Researcher: The target is a GST N-terminal domain-containing protein with this sequence: MALTFYHVEWCPECLIVRDKLEELGVPYESVIVPDLRPLRKKVFEVSGQYYVPVLKDGDKVLSETRDILSYLETTYGSKAARS

The starting design is an 88-residue minibinder: SRRRIRRIRRKYRRKIRKHKRRFRRRKRRTRRMLLRLIRESQGQGLLHQLLLQLLPMAMAQMDREDAEGEQILRAHMEREIAAVRAAQ

Predicted starting complex, target first:
Amino acid sequence: MALTFYHVEWCPECLIVRDKLEELGVPYESVIVPDLRPLRKKVFEVSGQYYVPVLKDGDKVLSETRDILSYLETTYGSKAARS
Amino acid sequence: SRRRIRRIRRKYRRKIRKHKRRFRRRKRRTRRMLLRLIRESQGQGLLHQLLLQLLPMAMAQMDREDAEGEQILRAHMEREIAAVRAAQ
């Protein structure tokens, strides 16, 4: 599975998601996008909107921070393979 | 646990400091870019006037985003604390 994370350095919710990815030790492709929302063509192409964070995992695209965190925890966290 | 809650508060205090530092850097970068565009647009009347109006509006919007960002981080902190309390 290949995670792609669309984010900007200064975004507070991106910081939360980034920290979660690092905590879980999940490999991901980091795509840093432009600071200005209208210039974020890659984010629009993936998600249909211009806000970050956006997480892509195969065909799944998540753009709400709470949904992203829940997905990461359920899929990769807390020894999900052993529960 | 009181200890786990203190750890969460410390973690988010660090995130807020990091957020403010990065946001301050982003704000300086954006200001510099807009000032450069203002300088380069001299002699292009309407574009020059639009950029002069855009600069203070963009700076004010970024200040609002900074305040909102801190509020967002604090809300996430409170959710983590609530989850710890509910697990006890």

Where do the two meet?

Modeller: The site includes the target's Pro12, Glu13, Leu15, Ile16, Asp19 and Thr65 in helices, and Glu9, Trp10 and Asp35 in loops, so it mixes nonpolar surface with acidic side chains. The binder's first helix lies along target Trp10 and Leu15, and its second rests against target Pro12, Glu13 and Ile16. The structures, and whether an edit strengthens, weakens or maintains binding, are computed rather than measured.

Researcher: What does G69Y, in the binder's second helix, do?

Modeller: This variant is predicted to bind far more weakly than the start. Binder Gly69 only grazes target Pro12, and with tyrosine there the binder has no reliable placement. Tyrosine's long, rigid side chain may be hard to accommodate in this design. The start remains the running best.

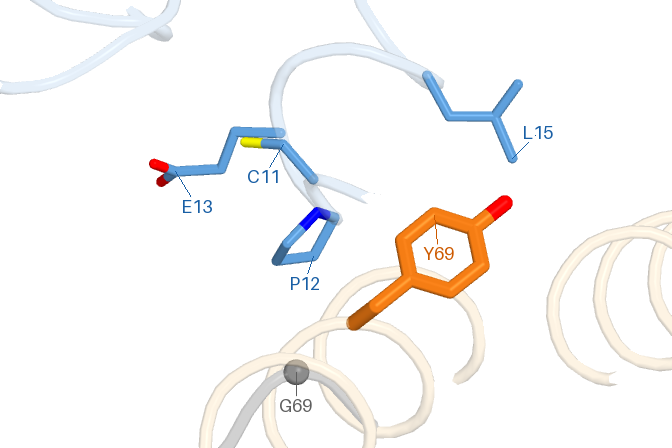
G69Y near target Cys11, Pro12, Glu13 and Leu15, with the old side chain gray, the new one orange and target residues blue. These views use one predicted model apiece and draw its polar contacts as dashes; the description keeps to bonds found in a majority of the models.

Researcher: What about F23M, in the first helix?

Modeller: It is predicted to bind much more tightly and becomes the running best. Binder Phe23 lies against target Trp10, and methionine keeps that contact, while binder Arg26 gains a salt bridge to target Asp35. A flexible nonpolar chain may settle against the tryptophan more easily than a rigid ring does, letting its neighbours fit better too.

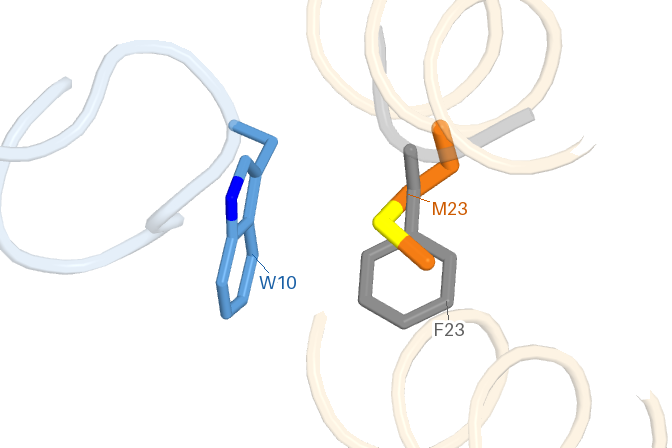
F23M beside target Trp10.

Researcher: With Met23 carried forward, how does H76L fare in the second helix?

Modeller: Predicted binding is far weaker. In the running best, binder His76 hydrogen-bonds to target Glu13 and rests on target Ile16. Leucine offers nonpolar surface but cannot make that hydrogen bond, which may be the costly loss. The variant's position is too uncertain to assign new contacts.

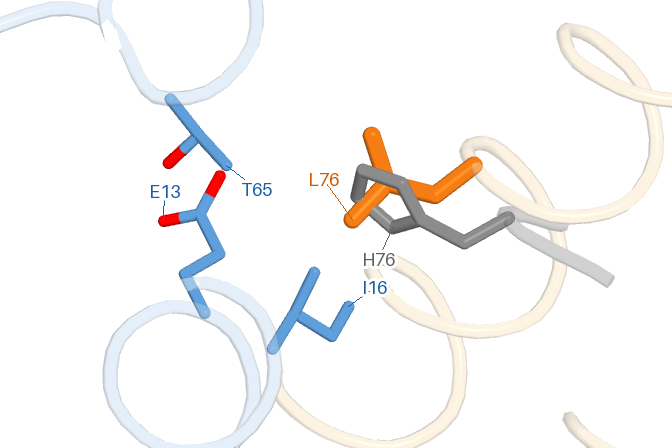
H76L with target Glu13, Ile16 and Thr65.

Researcher: And R14K, in the first helix?

Modeller: That variant is predicted to bind about as tightly as the running best, which stays as it is. Neither arginine nor lysine at binder position 14 holds a consistent contact with the target here, and the positive charge is preserved.

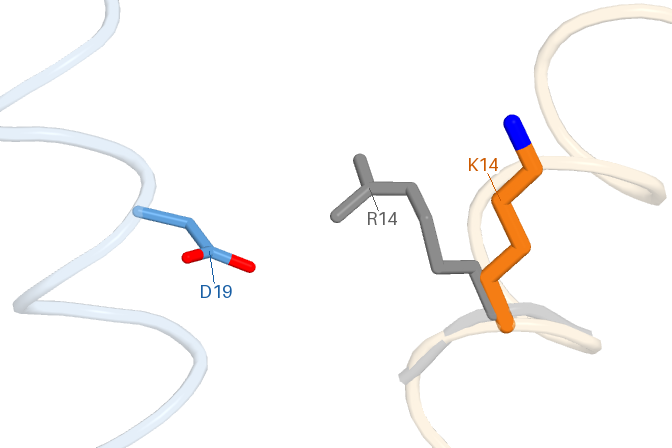
R14K shown with target Asp19.

Researcher: What happens with E65W, in the second helix?

Modeller: It is predicted to bind much more weakly. Binder Glu65 forms a salt bridge with target Arg37 in the starting design, but in the running best it only brushes target Trp10. With tryptophan, no dependable arrangement emerges. Lost charge or added bulk could matter, though so light a contact does not explain the drop.

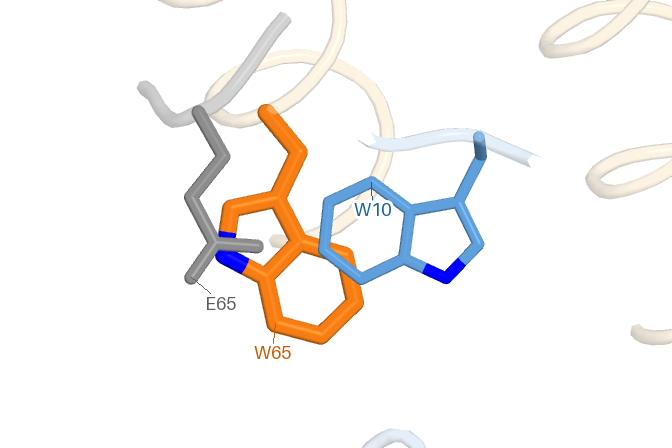
E65W near target Trp10.

Researcher: How does H76N compare with the running best?

Modeller: The asparagine variant is predicted to bind far more weakly, and its placement is unresolved. Asparagine can form hydrogen bonds, but it is shorter than histidine and has no ring. Since leucine also loses, I infer that binder His76 suits this spot by reaching target Glu13 and covering target Ile16 at once.

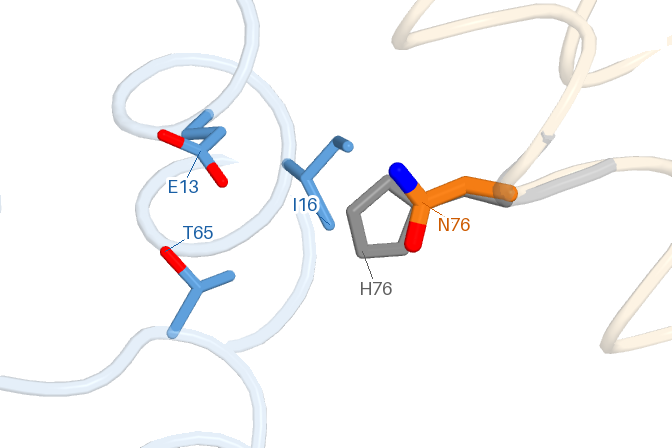
H76N alongside target Glu13, Ile16 and Thr65.

Researcher: What about L73D, one turn earlier in that helix?

Modeller: Much weaker binding is predicted. Binder Leu73 sits against target Pro12 and Ile16, whereas the aspartate variant has no trustworthy bound position. Aspartate would offer less nonpolar surface and put a charge where those residues cannot replace the water around it, a likely reason for the loss.

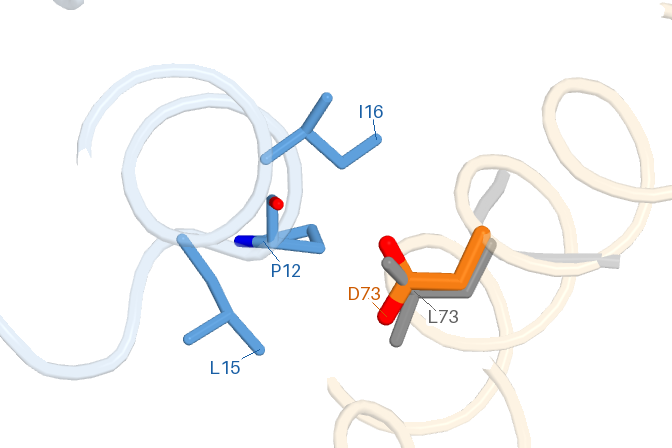
L73D, with the variant laid onto the earlier design's pose, near target Pro12, Leu15 and Ile16.

Researcher: Back at binder position 65, what does E65I do?

Modeller: It is predicted to bind far more weakly. Glutamate's faint contact with target Trp10 again offers little explanation, and the isoleucine variant cannot be placed with confidence. Two differently shaped nonpolar replacements both lose, suggesting that charge or polarity matters here more than size alone.

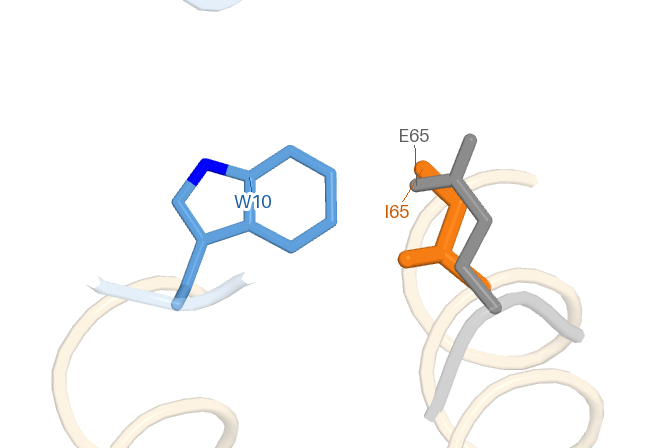
E65I shown with target Trp10.

Researcher: And M23W, in the first helix?

Modeller: Tryptophan makes predicted binding much weaker. Binder Met23 nestles against target Trp10, while the variant yields no reliable complex. Methionine outranks both phenylalanine and tryptophan, so this spot seems to prefer a slim, adaptable chain to an aromatic ring. Met23 stays.

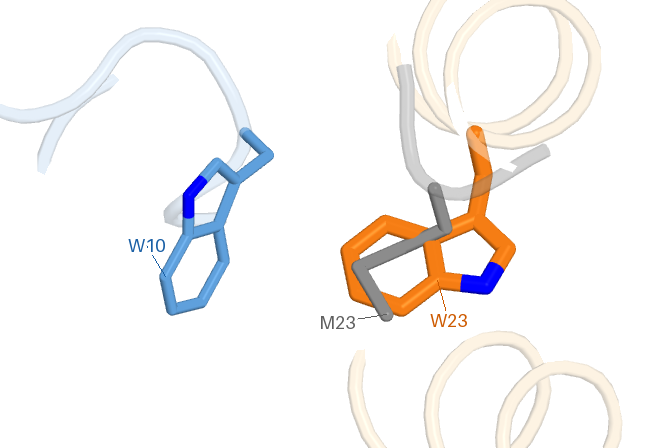
M23W next to target Trp10.

Researcher: What comes of R26K, a turn further along?

Modeller: This variant is predicted to bind far more weakly. Binder Arg26 lies against target Trp10 and forms a salt bridge with target Asp35. With lysine, the binder's placement becomes uncertain. Positive charge alone is evidently insufficient, and arginine's flat end group may suit the tryptophan better than lysine's compact amine.

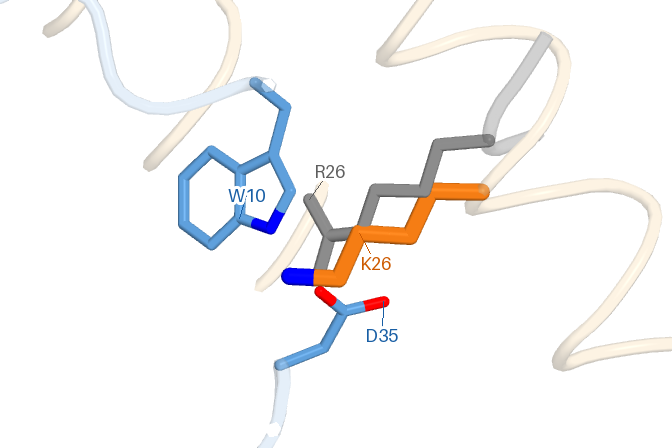
R26K with target Trp10 and Asp35.

Researcher: How does E65D fare?

Modeller: Predicted binding is essentially unchanged, so the running best keeps Glu65. Aspartate gives up the glancing touch on target Trp10 and has no stable partner, while binder Arg29 gains a salt bridge to target Glu9. Set beside tryptophan and isoleucine, this suggests that an acidic side chain is useful here, although direct contacts do not show why.

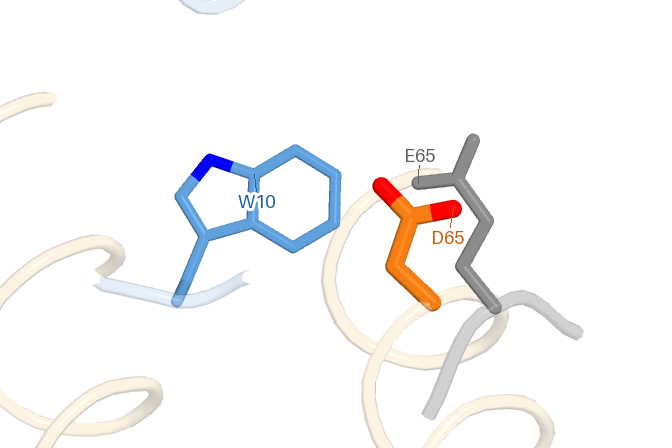
E65D in relation to target Trp10.

Researcher: What does reversing a charge with R14E do?

Modeller: The variant is predicted to bind about as tightly as the running best and is not carried forward. Like binder Arg14, the glutamate makes no lasting target contact. With lysine also tolerated, the position appears indifferent to charge in this design.

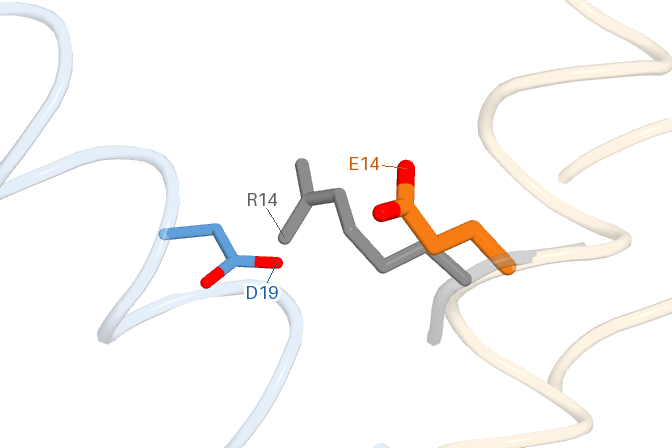
R14E shown with target Asp19.

Researcher: What about R22A, also in the first helix?

Modeller: It is predicted to bind more tightly and becomes the running best. Binder Arg22 touches target Glu9 and Trp10 but sits close to the positive target Arg18. Alanine keeps both contacts without that like-charge pairing. Elsewhere, binder Arg29 gains a salt bridge to target Asp35, and binder Arg79 is no longer close to target Arg66. Reduced repulsion is a plausible reason for the gain.

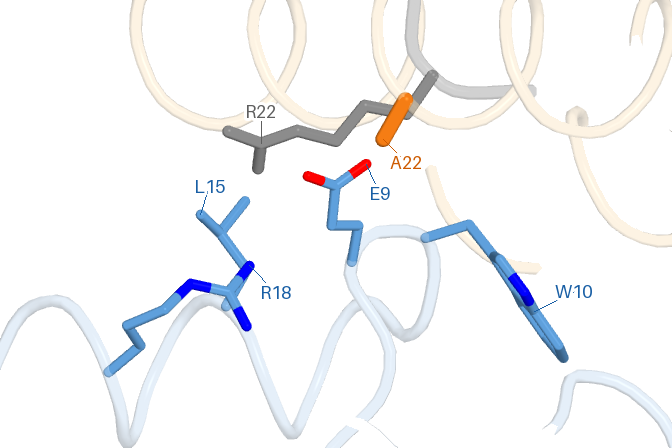
R22A among target Glu9, Trp10, Leu15 and Arg18.

Researcher: On the binder carrying Met23 and Ala22, what does G69H do?

Modeller: Predicted binding holds level, and Gly69 stays. Where glycine just skims target Pro12, histidine contacts both Pro12 and Trp10 of the target, with no net benefit. The position can therefore take a ring. Tyrosine's loss may reflect its greater size or the earlier design it sits in.

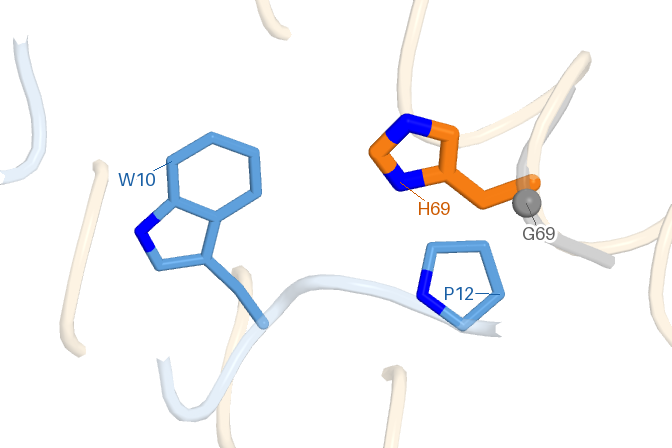
G69H near target Trp10 and Pro12.

Researcher: And A22Q?

Modeller: It is predicted to bind about equally well, so Ala22 remains. Glutamine keeps alanine's contacts with target Glu9 and Trp10 and adds a hydrogen bond to the backbone of that Glu9. Two neutral residues of different lengths perform alike, supporting the idea that arginine's drawback here is its charge.

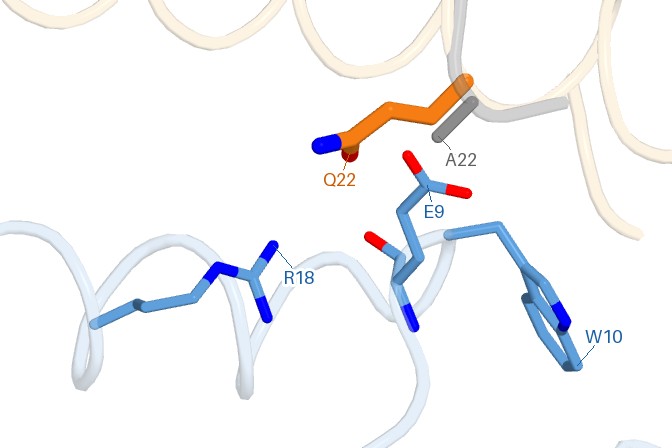
A22Q with target Glu9, Trp10 and Arg18.

Researcher: How does R26H turn out?

Modeller: Little change in binding is predicted, and Arg26 is retained. In this running best, binder Arg26 leans on target Trp10 without its earlier salt bridge, and histidine touches target Trp10 and Asp35. Binder Lys15 also loses contact with target Leu15, and binder Arg79 again approaches target Arg66. Histidine and arginine share a flat group that lysine lacks, so shape may count for more than charge, though the lysine edit belongs to an earlier design.

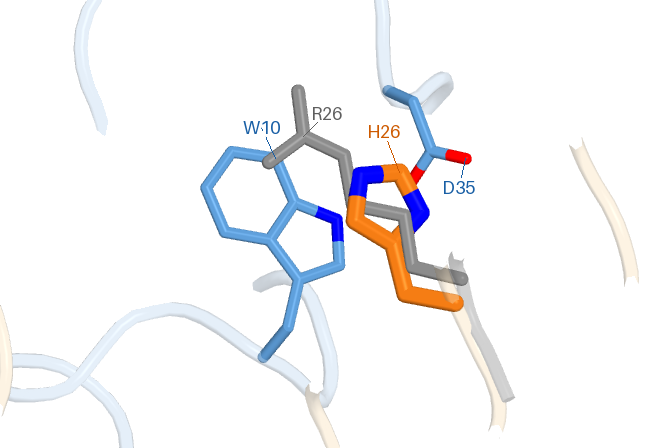
R26H beside target Trp10 and Asp35.

Researcher: What about K18H, in the binder's first helix?

Modeller: This variant is predicted to bind much as the running best does and is not kept. Binder Lys18 rests on target Leu15 and forms a salt bridge with target Asp19, and histidine keeps only the former contact. Meanwhile, binder Lys15 shifts its packing from target Leu15 to Asp19. The salt bridge from binder position 18 seems dispensable.

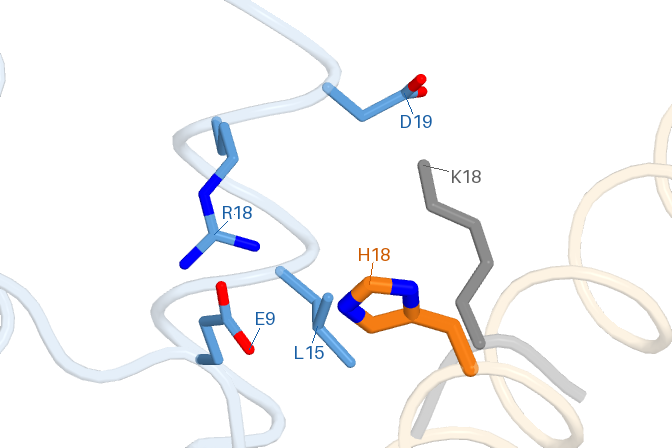
K18H among target Glu9, Leu15, Arg18 and Asp19.

Researcher: And K15L, in the same helix?

Modeller: It is predicted to bind more tightly, making it the running best. Binder Lys15 touches target Leu15 and forms a salt bridge with target Asp19, whereas the new leucine lies against target Ile16 and Asp19. Binder Tyr12 gains contact with target Ile16, and binder His19 with target Leu15. Binder Arg14 now pairs with target Asp19, as binder Lys18 loses its salt bridge there. The gain may come from better nonpolar packing while the acid still has a positive partner.

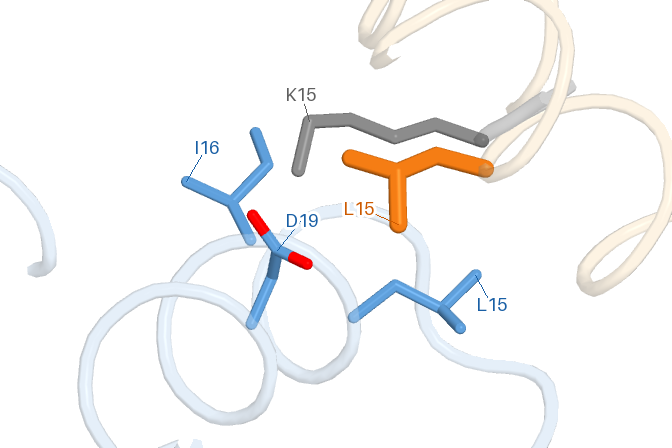
The binder's K15L edit with target Leu15, Ile16 and Asp19.

Researcher: Which design is best overall?

Modeller: The one carrying F23M, R22A and K15L. It is predicted to bind far more tightly than the start, and its interface is modelled with confidence. Its sequence is: SRRRIRRIRRKYRRLIRKHKRAMRRRKRRTRRMLLRLIRESQGQGLLHQLLLQLLPMAMAQMDREDAEGEQILRAHMEREIAAVRAAQ

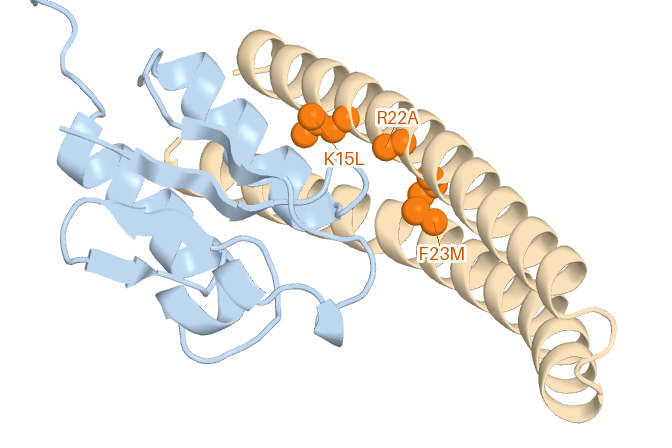
The whole final complex, with the target pale blue, the binder pale orange and the side chains changed by K15L, R22A and F23M as orange spheres.

Researcher: What does this target want from a binder?

Modeller: The predictions favor close packing around target Trp10. On the binder, that means flexible methionine at 23, neutral alanine or glutamine at 22, and flat-ended arginine or histidine at 26, with His19 hydrogen-bonding to the tryptophan's backbone. Around target Ile16, they favor leucines at binder positions 15 and 73, and histidine at 76, which also hydrogen-bonds to target Glu13. Binder Tyr12 and Ile72 add packing, and binder Arg14, Arg25 and Arg29 pair with target Asp19, Glu9 and Asp35 respectively, though no variant isolates the value of those contacts.

The predictions also favor keeping binder position 65 acidic and avoiding tyrosine at 69, aromatic rings at 23, lysine at 26, aspartate at 73, and leucine or asparagine at 76. Although the site is rich in acids, they favor keeping the binder's positive charge away from target Arg18.